Student: What chemical problem does this site on the viral metagenome NFACT RNA-binding domain-containing protein pose?

Tutor: It mixes lysines, exposed backbone and hydrophobic patches, so a binder must bury greasy surface without stranding charges. Every structure and outcome here is computed, not measured.

Student: These are the sequences.

Target: MKTLYIDNYTYRIGANAKENDQLIESSDKLDTWFHLDDLPSCHGIINCPIDKLSKQIIYLCAINIKKNSKFKKICNVKVVYTQIENIKKTDKLGEVQLLKKCKTILV

Starting antibody Fv: VH: QVHLQQSGAELLRPGTSVKMSCKASGYDIRSYLIGWTKQRPGHGLEWIGDIAAGYGVANYNEKFKGKATLTADKSSSTAYMQFSSLTSEDSAIYYCAREPDYYSRDGVDHYWGQGTSVTVSS VL: DIILTQDELSNPVTSGESVSISCRSSKSLVDDLGNNYLNWFLQRPGQSPQLLIYLGSYRDSGVSDRFSGSGSGTDFTLEISRVKAEDVGVYYCQQDLLDPETFGGGTKLEIK

Modelled complex:
């Protein structure tokens, strides 16, 4: 589990499927979750509601997910982000289902 | 079931080019990298490069830049590798493989094609 | 480029014995998440490579628990317990931490 400190917030990144599930389970409903759109990636969660995140913080969270993936050398990879309340864990460890359309950023 | 079906064996003359295919089924090729590997007897395995089919972006081993060209056709779920200016050093078995998802649950399932044999002779 | 060095097995192995195969890397294979980007493949005669172990120590789906991977950083070991005829082939370690991805030279397993 990797931890980054961004302003007054803590951004955590799971290193594997087990850590990703544990991270989701321990996070607040209003924390913001980051993941590559329909691509394999780590899960990142920042302890900040989505409407309080600056564009700069959103970019930092998204780029740190991409750079820990097989897609790190590709320009303009789509990253999805939403609050934890809008995702649901599946029966598969580290997998989630999106309950609503989510915001995206290209990084 | 995920399956990678490669094109048949090739017998070619020096100075020509070859384009081989890797047809993916059982998954969406836009979601994974497809990597290409060369195997010559006595020389082990060499990574050529990979392609992100969803983005049309290839990344190459420097040894193969200008030699190999990786492309993908999303509508036919097929990845291609073209080699130019063939020499006897290009005689090998070439594999495509779906690169792993290390963040999945129960193993990564690193699927390989059956290989394409290329023989370059005068 | 990251160089992976594998030792040769000096003699064919007796069926039912255990064997250890080593892989040494010229550079640490640990990323900033703590993962070791070292994989183990078996290539049986006439077949494509098959992934056995990923990220140093995780068995891939459907791989027998007779296979285990260990080590970290630069030194890695594949252990095969109760060796069977179906284990014959060439074992490769492979890293995908840095481009170009690279393979070890292979370790041939034979049974007498």
């Amino acid at each position: 589990m990797k931890t980054l400190y961004i302003d007054n917030y803590t951004y955590r990144i799971g290193a594997n499927a087990k850590e990703n599930d544990q991270l989701i389970e321990s996070s607040d409903k209003l924390d913001t979750w980051f993941h590559l759109d329909d691509l394999p990636s780590c899960h990142g969660i920042i302890n900040c509601p989505i409407d309080k995140l600056s564009k700069q913080i959103i970019y930092l969270c998204a780029i740190n997910i991409k750079k820990n993936s097989k897609f790190k050398k590709i320009c303009n990879v789509k990253v999805v982000y939403t609050q934890i309340e809008n995702i649901k864990k599946t029966d598969k460890l580290g997998e989630v289902q999106l309950l609503k359309k989510c915001k995206t950023i290209l990084v | 079931q995920v399956h990678l079906q490669q094109s048949g064996a090739e017998l070619l003359r020096p100075g020509t080019s070859v384009k081989m295919s890797c047809k993916a089924s059982g998954y969406d090729i836009r979601s994974y990298l497809i990597g290409w590997t060369k195997q010559r007897p006595g020389h082990g395995l060499e990574w050529i490069g990979d392609i992100a089919a969803g983005y049309g972006v290839a990344n190459y081993n420097e040894k193969f830049k200008g030699k190999a060209t990786l492309t993908a056709d999303k509508s036919s779920s097929t990845a291609y590798m073209q080699f130019s200016s063939l020499t006897s050093e290009d005689s090998a078995i070439y594999y495509c493989a779906r690169e792993p998802d290390y963040y999945s649950r129960d193993g990564v399932d690193h699927y390989w094609g059956q290989g394409t044999s290329v023989t370059v002779s005068s | 480029d990251i160089i992976l060095t594998q030792d040769e097995l000096s003699n064919p192995v007796t069926s039912g014995e255990s064997v250890s195969i080593s892989c040494r890397s010229s550079k640490s294979l640990v990323d900033d998440l703590g993962n070791n980007y070292l994989n183990w493949f078996l290539q049986r005669p006439g077949q494509s490579p098959q992934l056995l172990i990923y990220l140093g120590s995780y068995r891939d789906s459907g791989v027998s628990d007779r296979f285990s991977g260990s080590g970290s950083g630069t030194d890695f070991t594949l252990e095969i317990s109760r060796v069977k005829a179906e284990d014959v082939g060439v074992y490769y370690c492979q890293q995908d931490l840095l481009d170009p991805e690279t393979f070890g030279g292979g370790t041939k397993l034979e049974i007498k």

Numbering is sequential along each chain. Antibody residues are marked heavy or light; unmarked ones belong to the target. The first step is heavy L33→V/heavy R105→F/light L97→F.

Tutor: Predicted binding is reduced. In CDR-H1, heavy V33 keeps F71 but loses K70, perhaps being too short. Heavy F105, in CDR-H3, settles against L93, while light 97 still only grazes K72. The starting design remains the baseline.

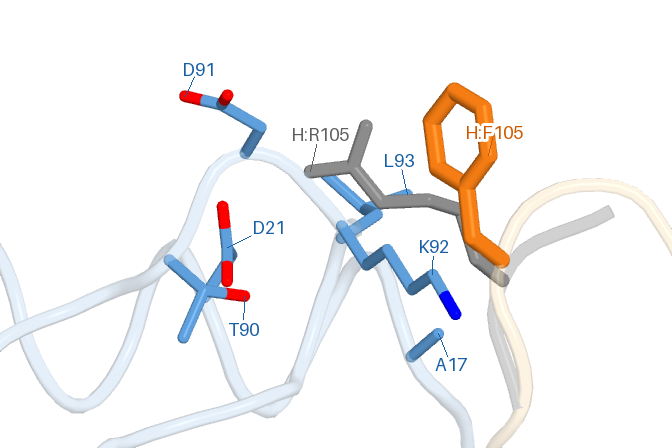
Heavy R105→F near A17 and L93, with the old side chain gray, the new orange and the target blue. Throughout, dashed lines are the polar contacts of just the one model drawn; the text goes by what most predictions agree on, which may be fewer bonds.

Student: What about heavy Y32→F/heavy A52→G/light L97→A?

Tutor: Computed binding goes down sharply, with no reliable placement of the antibody. Heavy Y32 rests on P40, but the other two originally make only glancing contact, so the cause is unclear.

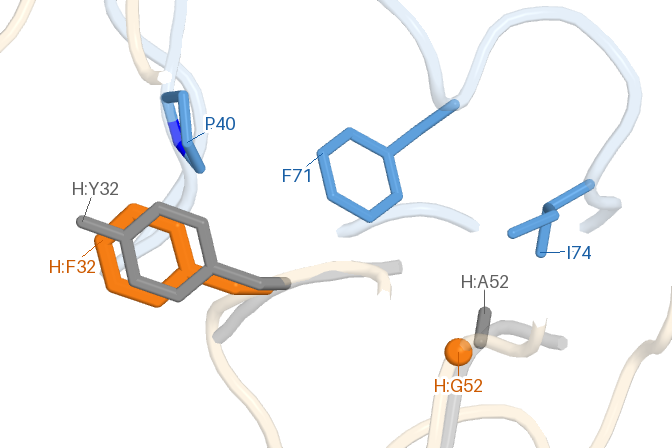
Heavy Y32→F/heavy A52→G beside P40, F71 and I74.

Student: And heavy Y55→H/heavy E99→L/light N35→R?

Tutor: The predicted effect is strongly negative. In CDR-H2, heavy H55 keeps I74 but loses V77 and the hydrogen bond to K78's backbone. Heavy L99 gives up a salt bridge to K70, and light R35 moves its hydrogen bond from A15's backbone to N68's.

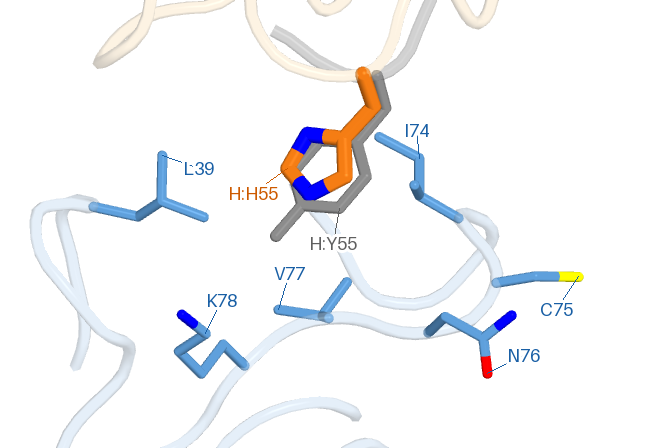
Heavy Y55→H near I74, V77 and K78.

Student: Next is heavy D101→G/heavy R105→K/light D32→Y.

Tutor: Predicted binding is greatly reduced, and the pose is uncertain. The step removes the side chain lying on P40, heavy D101, and the acid paired with K2, light D32. Either might matter.

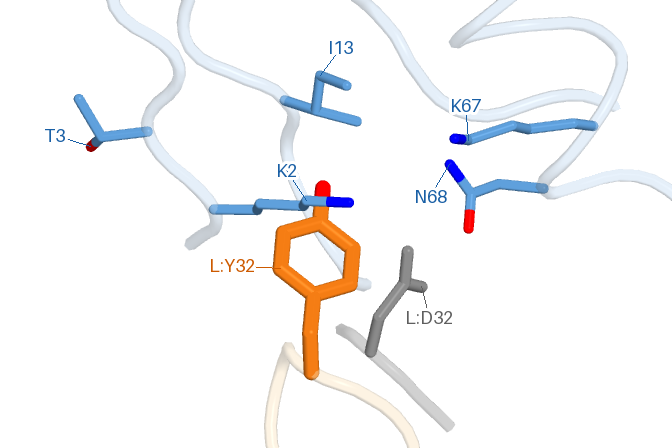
Light D32→Y near K2, overlaid on the baseline pose.

Student: How does heavy Y32→F/heavy L33→S/heavy Y103→F fare?

Tutor: It is predicted to be very harmful, leaving no dependable pose. Serine may be too small and polar to replace heavy L33 against K70 and F71, though both tyrosines also lose their hydroxyls.

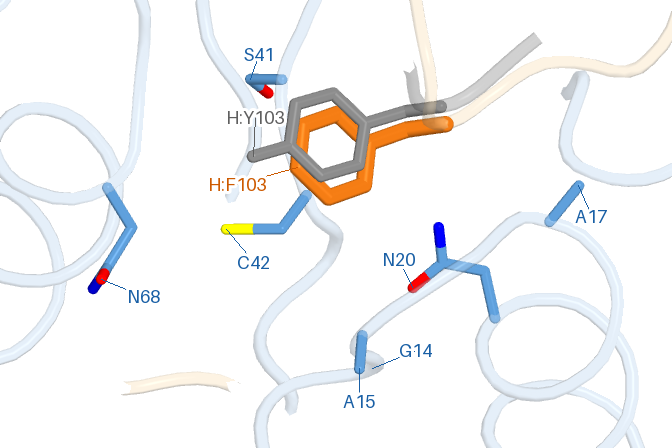
Heavy Y103→F among A15, S41, C42 and N68.

Student: And heavy Y55→F/heavy S104→E/heavy R105→G?

Tutor: Predicted binding is improved, making this the baseline. Heavy F55 loses the K78 hydrogen bond but adds L39 and F71 to I74 and V77, a hydrophobic cluster that plausibly suits a plain ring. Heavy E104 forms a salt bridge with K92, despite nearby E95, and heavy G105 bonds backbone to backbone with L93. The credit cannot be divided.

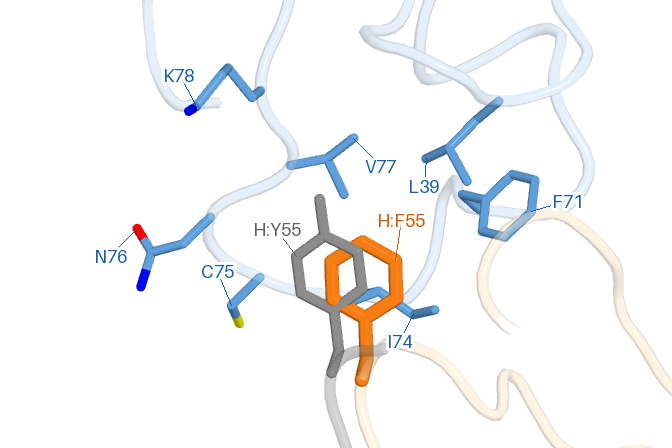
Heavy Y55→F among L39, F71, I74 and V77.

Student: What follows from heavy F55→Y/heavy G105→R/light L33→F?

Tutor: Computed binding falls steeply, without a credible pose. Two newly adopted residues revert, and a ring may crowd the spot where light L33, in CDR-L1, meets K2, I13, A15 and N68.

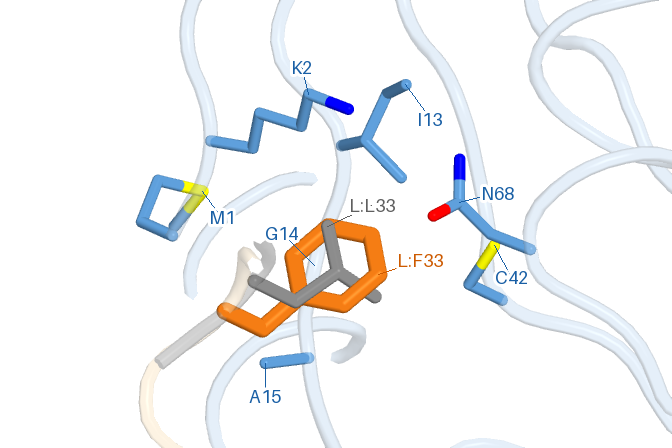
Light L33→F near K2, I13, A15 and N68.

Student: Then heavy Y102→M/light L33→N/light L97→F?

Tutor: The predicted effect is again strongly negative, and the pose unresolved. Heavy Y102 and light L97 only brush the target, so suspicion falls on swapping the well-packed light L33 for a polar amide.

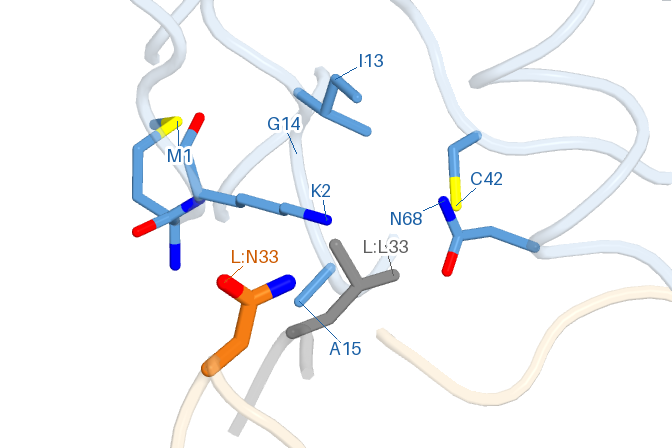
Light L33→N near I13 and A15, overlaid on the baseline pose.

Student: What about heavy A53→P/heavy Y103→G/heavy E104→D?

Tutor: Predicted binding is much reduced. Heavy G103 keeps a backbone bond to N20, but the ring's packing against A15, P40, S41 and C42 vanishes, probably a costly loss. Heavy D104 leaves K92 for hydrogen bonds with H35, H43 and S41. Heavy 53 has no lasting contact either way.

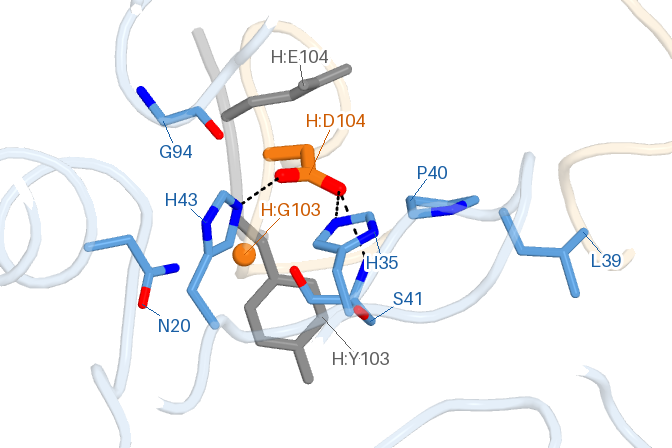
Heavy Y103→G/heavy E104→D near N20, H35, S41 and H43.

Student: And light L33→H/light N35→W/light D96→Q?

Tutor: Computed binding goes far down, and the antibody shifts. Light H33 loses I13, A15 and N68, while bulky light W35 covers the latter two. In CDR-L3, light Q96 offers K70 a hydrogen bond in place of a salt bridge.

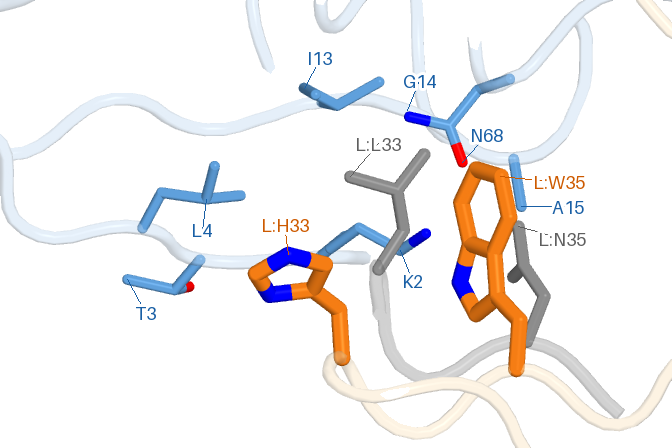
Light L33→H/light N35→W near K2, L4 and A15, with the old binder overlaid on the new pose.

Student: Next comes heavy S31→K/heavy A53→P/heavy E104→Y.

Tutor: Predicted binding is essentially unchanged, so the baseline stays. Heavy K31 trades a hydrogen bond to D38's backbone for a salt bridge with D38. Heavy Y104 gives up the K92 salt bridge but reaches H35 and P40, while heavy Y103 loses A15 and N20. Gains and losses may cancel.

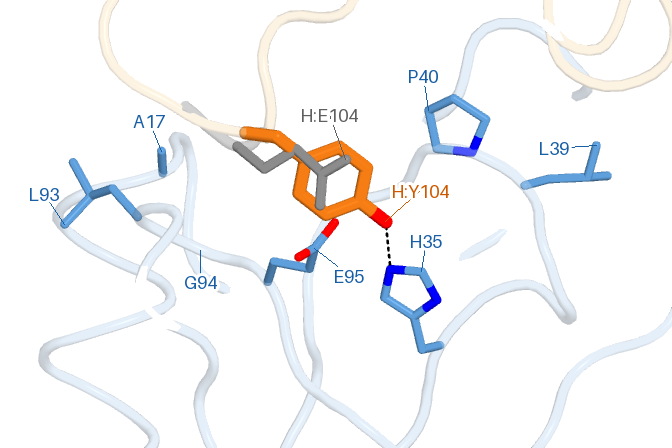
Heavy E104→Y near H35, P40 and E95.

Student: What about heavy L33→F/heavy E99→P/heavy Y103→F?

Tutor: Computed binding goes up, and all three carry forward. Heavy F33 adds I74 to K70 and F71. Heavy P99 lies against K70, which loses salt bridges to heavy 99 and light D96 but gains one with heavy D50. Heavy F103 keeps A15, S41 and C42 without the N68 hydrogen bond, so that hydroxyl appears dispensable.

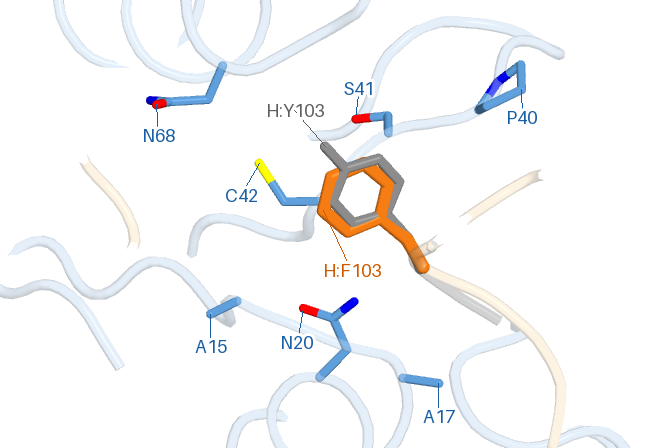
Heavy Y103→F beside A15, S41 and C42.

Student: And heavy F55→M/heavy D101→E/heavy E104→R?

Tutor: This is predicted to be very harmful, with no trustworthy pose. Methionine may fill the hydrophobic cluster less well than a ring, and arginine could repel K92, but neither explanation is isolated.

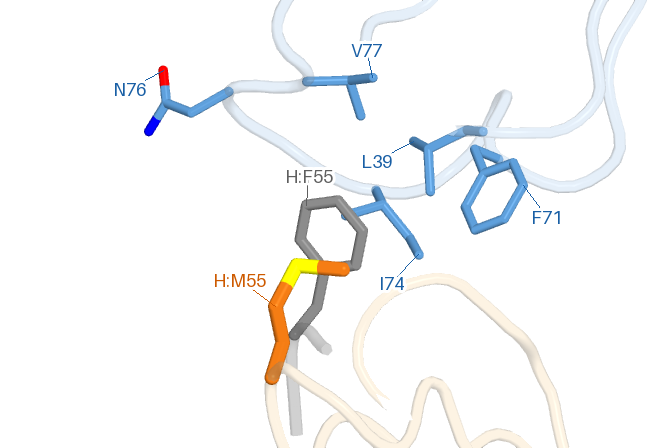
Heavy F55→M near F71, I74 and V77, overlaid on the baseline pose.

Student: How about heavy Y102→T/heavy G105→F/light N35→M?

Tutor: Predicted binding is greatly reduced, although heavy T102 gains a backbone bond with A17. Heavy F105 keeps its L93 bond and leans on K92 and E95, apparently displacing heavy E104. Light M35 touches A15 but loses the amide's hydrogen bond.

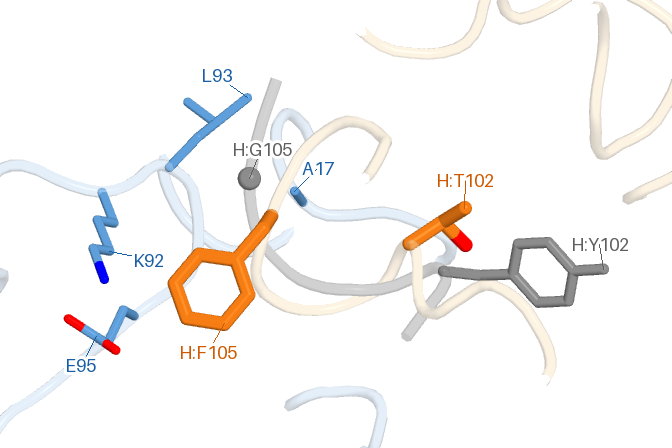
Heavy G105→F/heavy Y102→T near A17, K92, L93 and E95.

Student: And heavy S31→K/light Y37→M/light D60→A?

Tutor: The predicted effect is positive, giving a new baseline. Heavy K31 pairs with D38 and lies along L39, while heavy E104 lets go of K92 and E95. Neither light position contacts the target consistently, but indirect effects are possible, and the same lysine earlier appears in a tie.

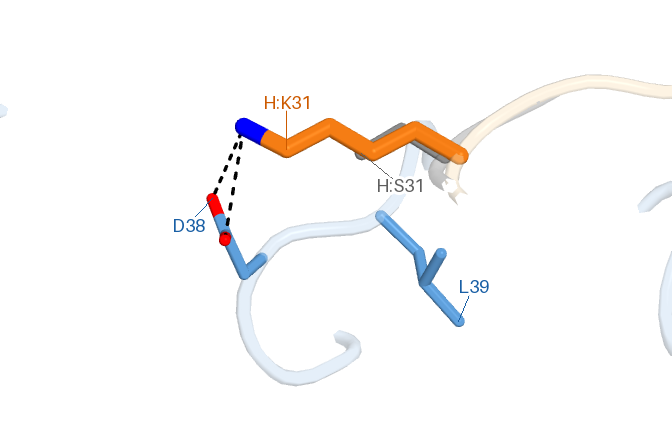
Heavy S31→K beside D38 and L39.

Student: What of heavy F33→Y/heavy G107→D/heavy H110→A?

Tutor: It is predicted to be harmless but no better, so the baseline holds. Heavy Y33 keeps its packing and adds a hydrogen bond to K70's backbone, while light E101 loses its K70 salt bridge. The other two positions make no persistent contact.

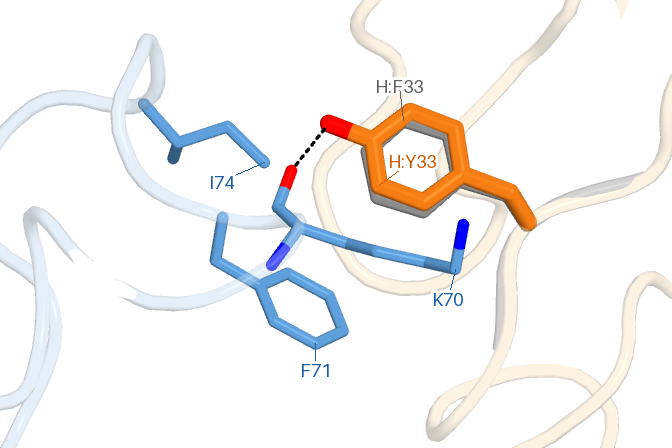
Heavy F33→Y near K70, F71 and I74.

Student: And heavy F33→R/heavy P99→L/heavy G105→R?

Tutor: Computed binding goes down sharply. Heavy R33 bonds to K70's backbone but abandons F71, placing a positive charge beside a lysine. Heavy L99 and light E101 both lose K70, and heavy R105 exchanges the L93 backbone bond for packing on K92 and L93.

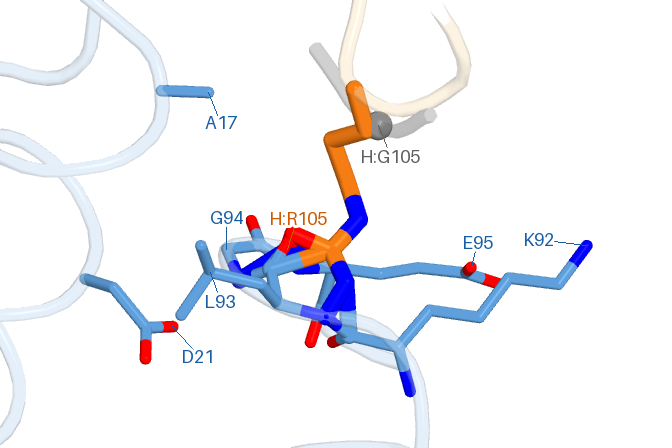
Heavy G105→R near K92 and L93.

Student: Which design is best overall?

Tutor: The baseline that adds heavy S31→K/light Y37→M/light D60→A to the two earlier adopted steps. Its modelled interface is confident, and predicted binding is greatly improved over the start.

Its sequence: VH: QVHLQQSGAELLRPGTSVKMSCKASGYDIRKYFIGWTKQRPGHGLEWIGDIAAGFGVANYNEKFKGKATLTADKSSSTAYMQFSSLTSEDSAIYYCARPPDYFEGDGVDHYWGQGTSVTVSS VL: DIILTQDELSNPVTSGESVSISCRSSKSLVDDLGNNMLNWFLQRPGQSPQLLIYLGSYRASGVSDRFSGSGSGTDFTLEISRVKAEDVGVYYCQQDLLDPETFGGGTKLEIK

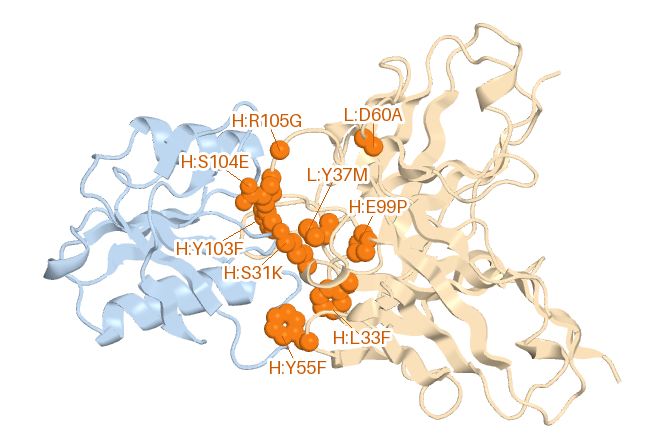
The final complex, with the target pale blue, the binder pale orange and side chains changed from the start as orange spheres.

Student: So what does this target want?

Tutor: The predictions favor aromatic rings at heavy 33 against K70 and F71, heavy 55 against L39, F71, I74 and V77, and heavy 103 against A15, S41 and C42. Phenylalanine serves at all three. Heavy Y32 and heavy D101 cover P40, while light L33 and light N35 meet the surface around A15.

They also favor complementary charges: heavy D50, light D96 and light E101 around K70, light D99 at K73, and heavy K31 at D38. Heavy 99 can be a compact proline, and glycine suits heavy 105 beside L93's backbone.

They disfavor small or charged residues at heavy 33, removing the rings at heavy 55 or heavy 103, replacing light L33, and bulk at heavy 105. Because substitutions always come in groups, each preference remains an inference.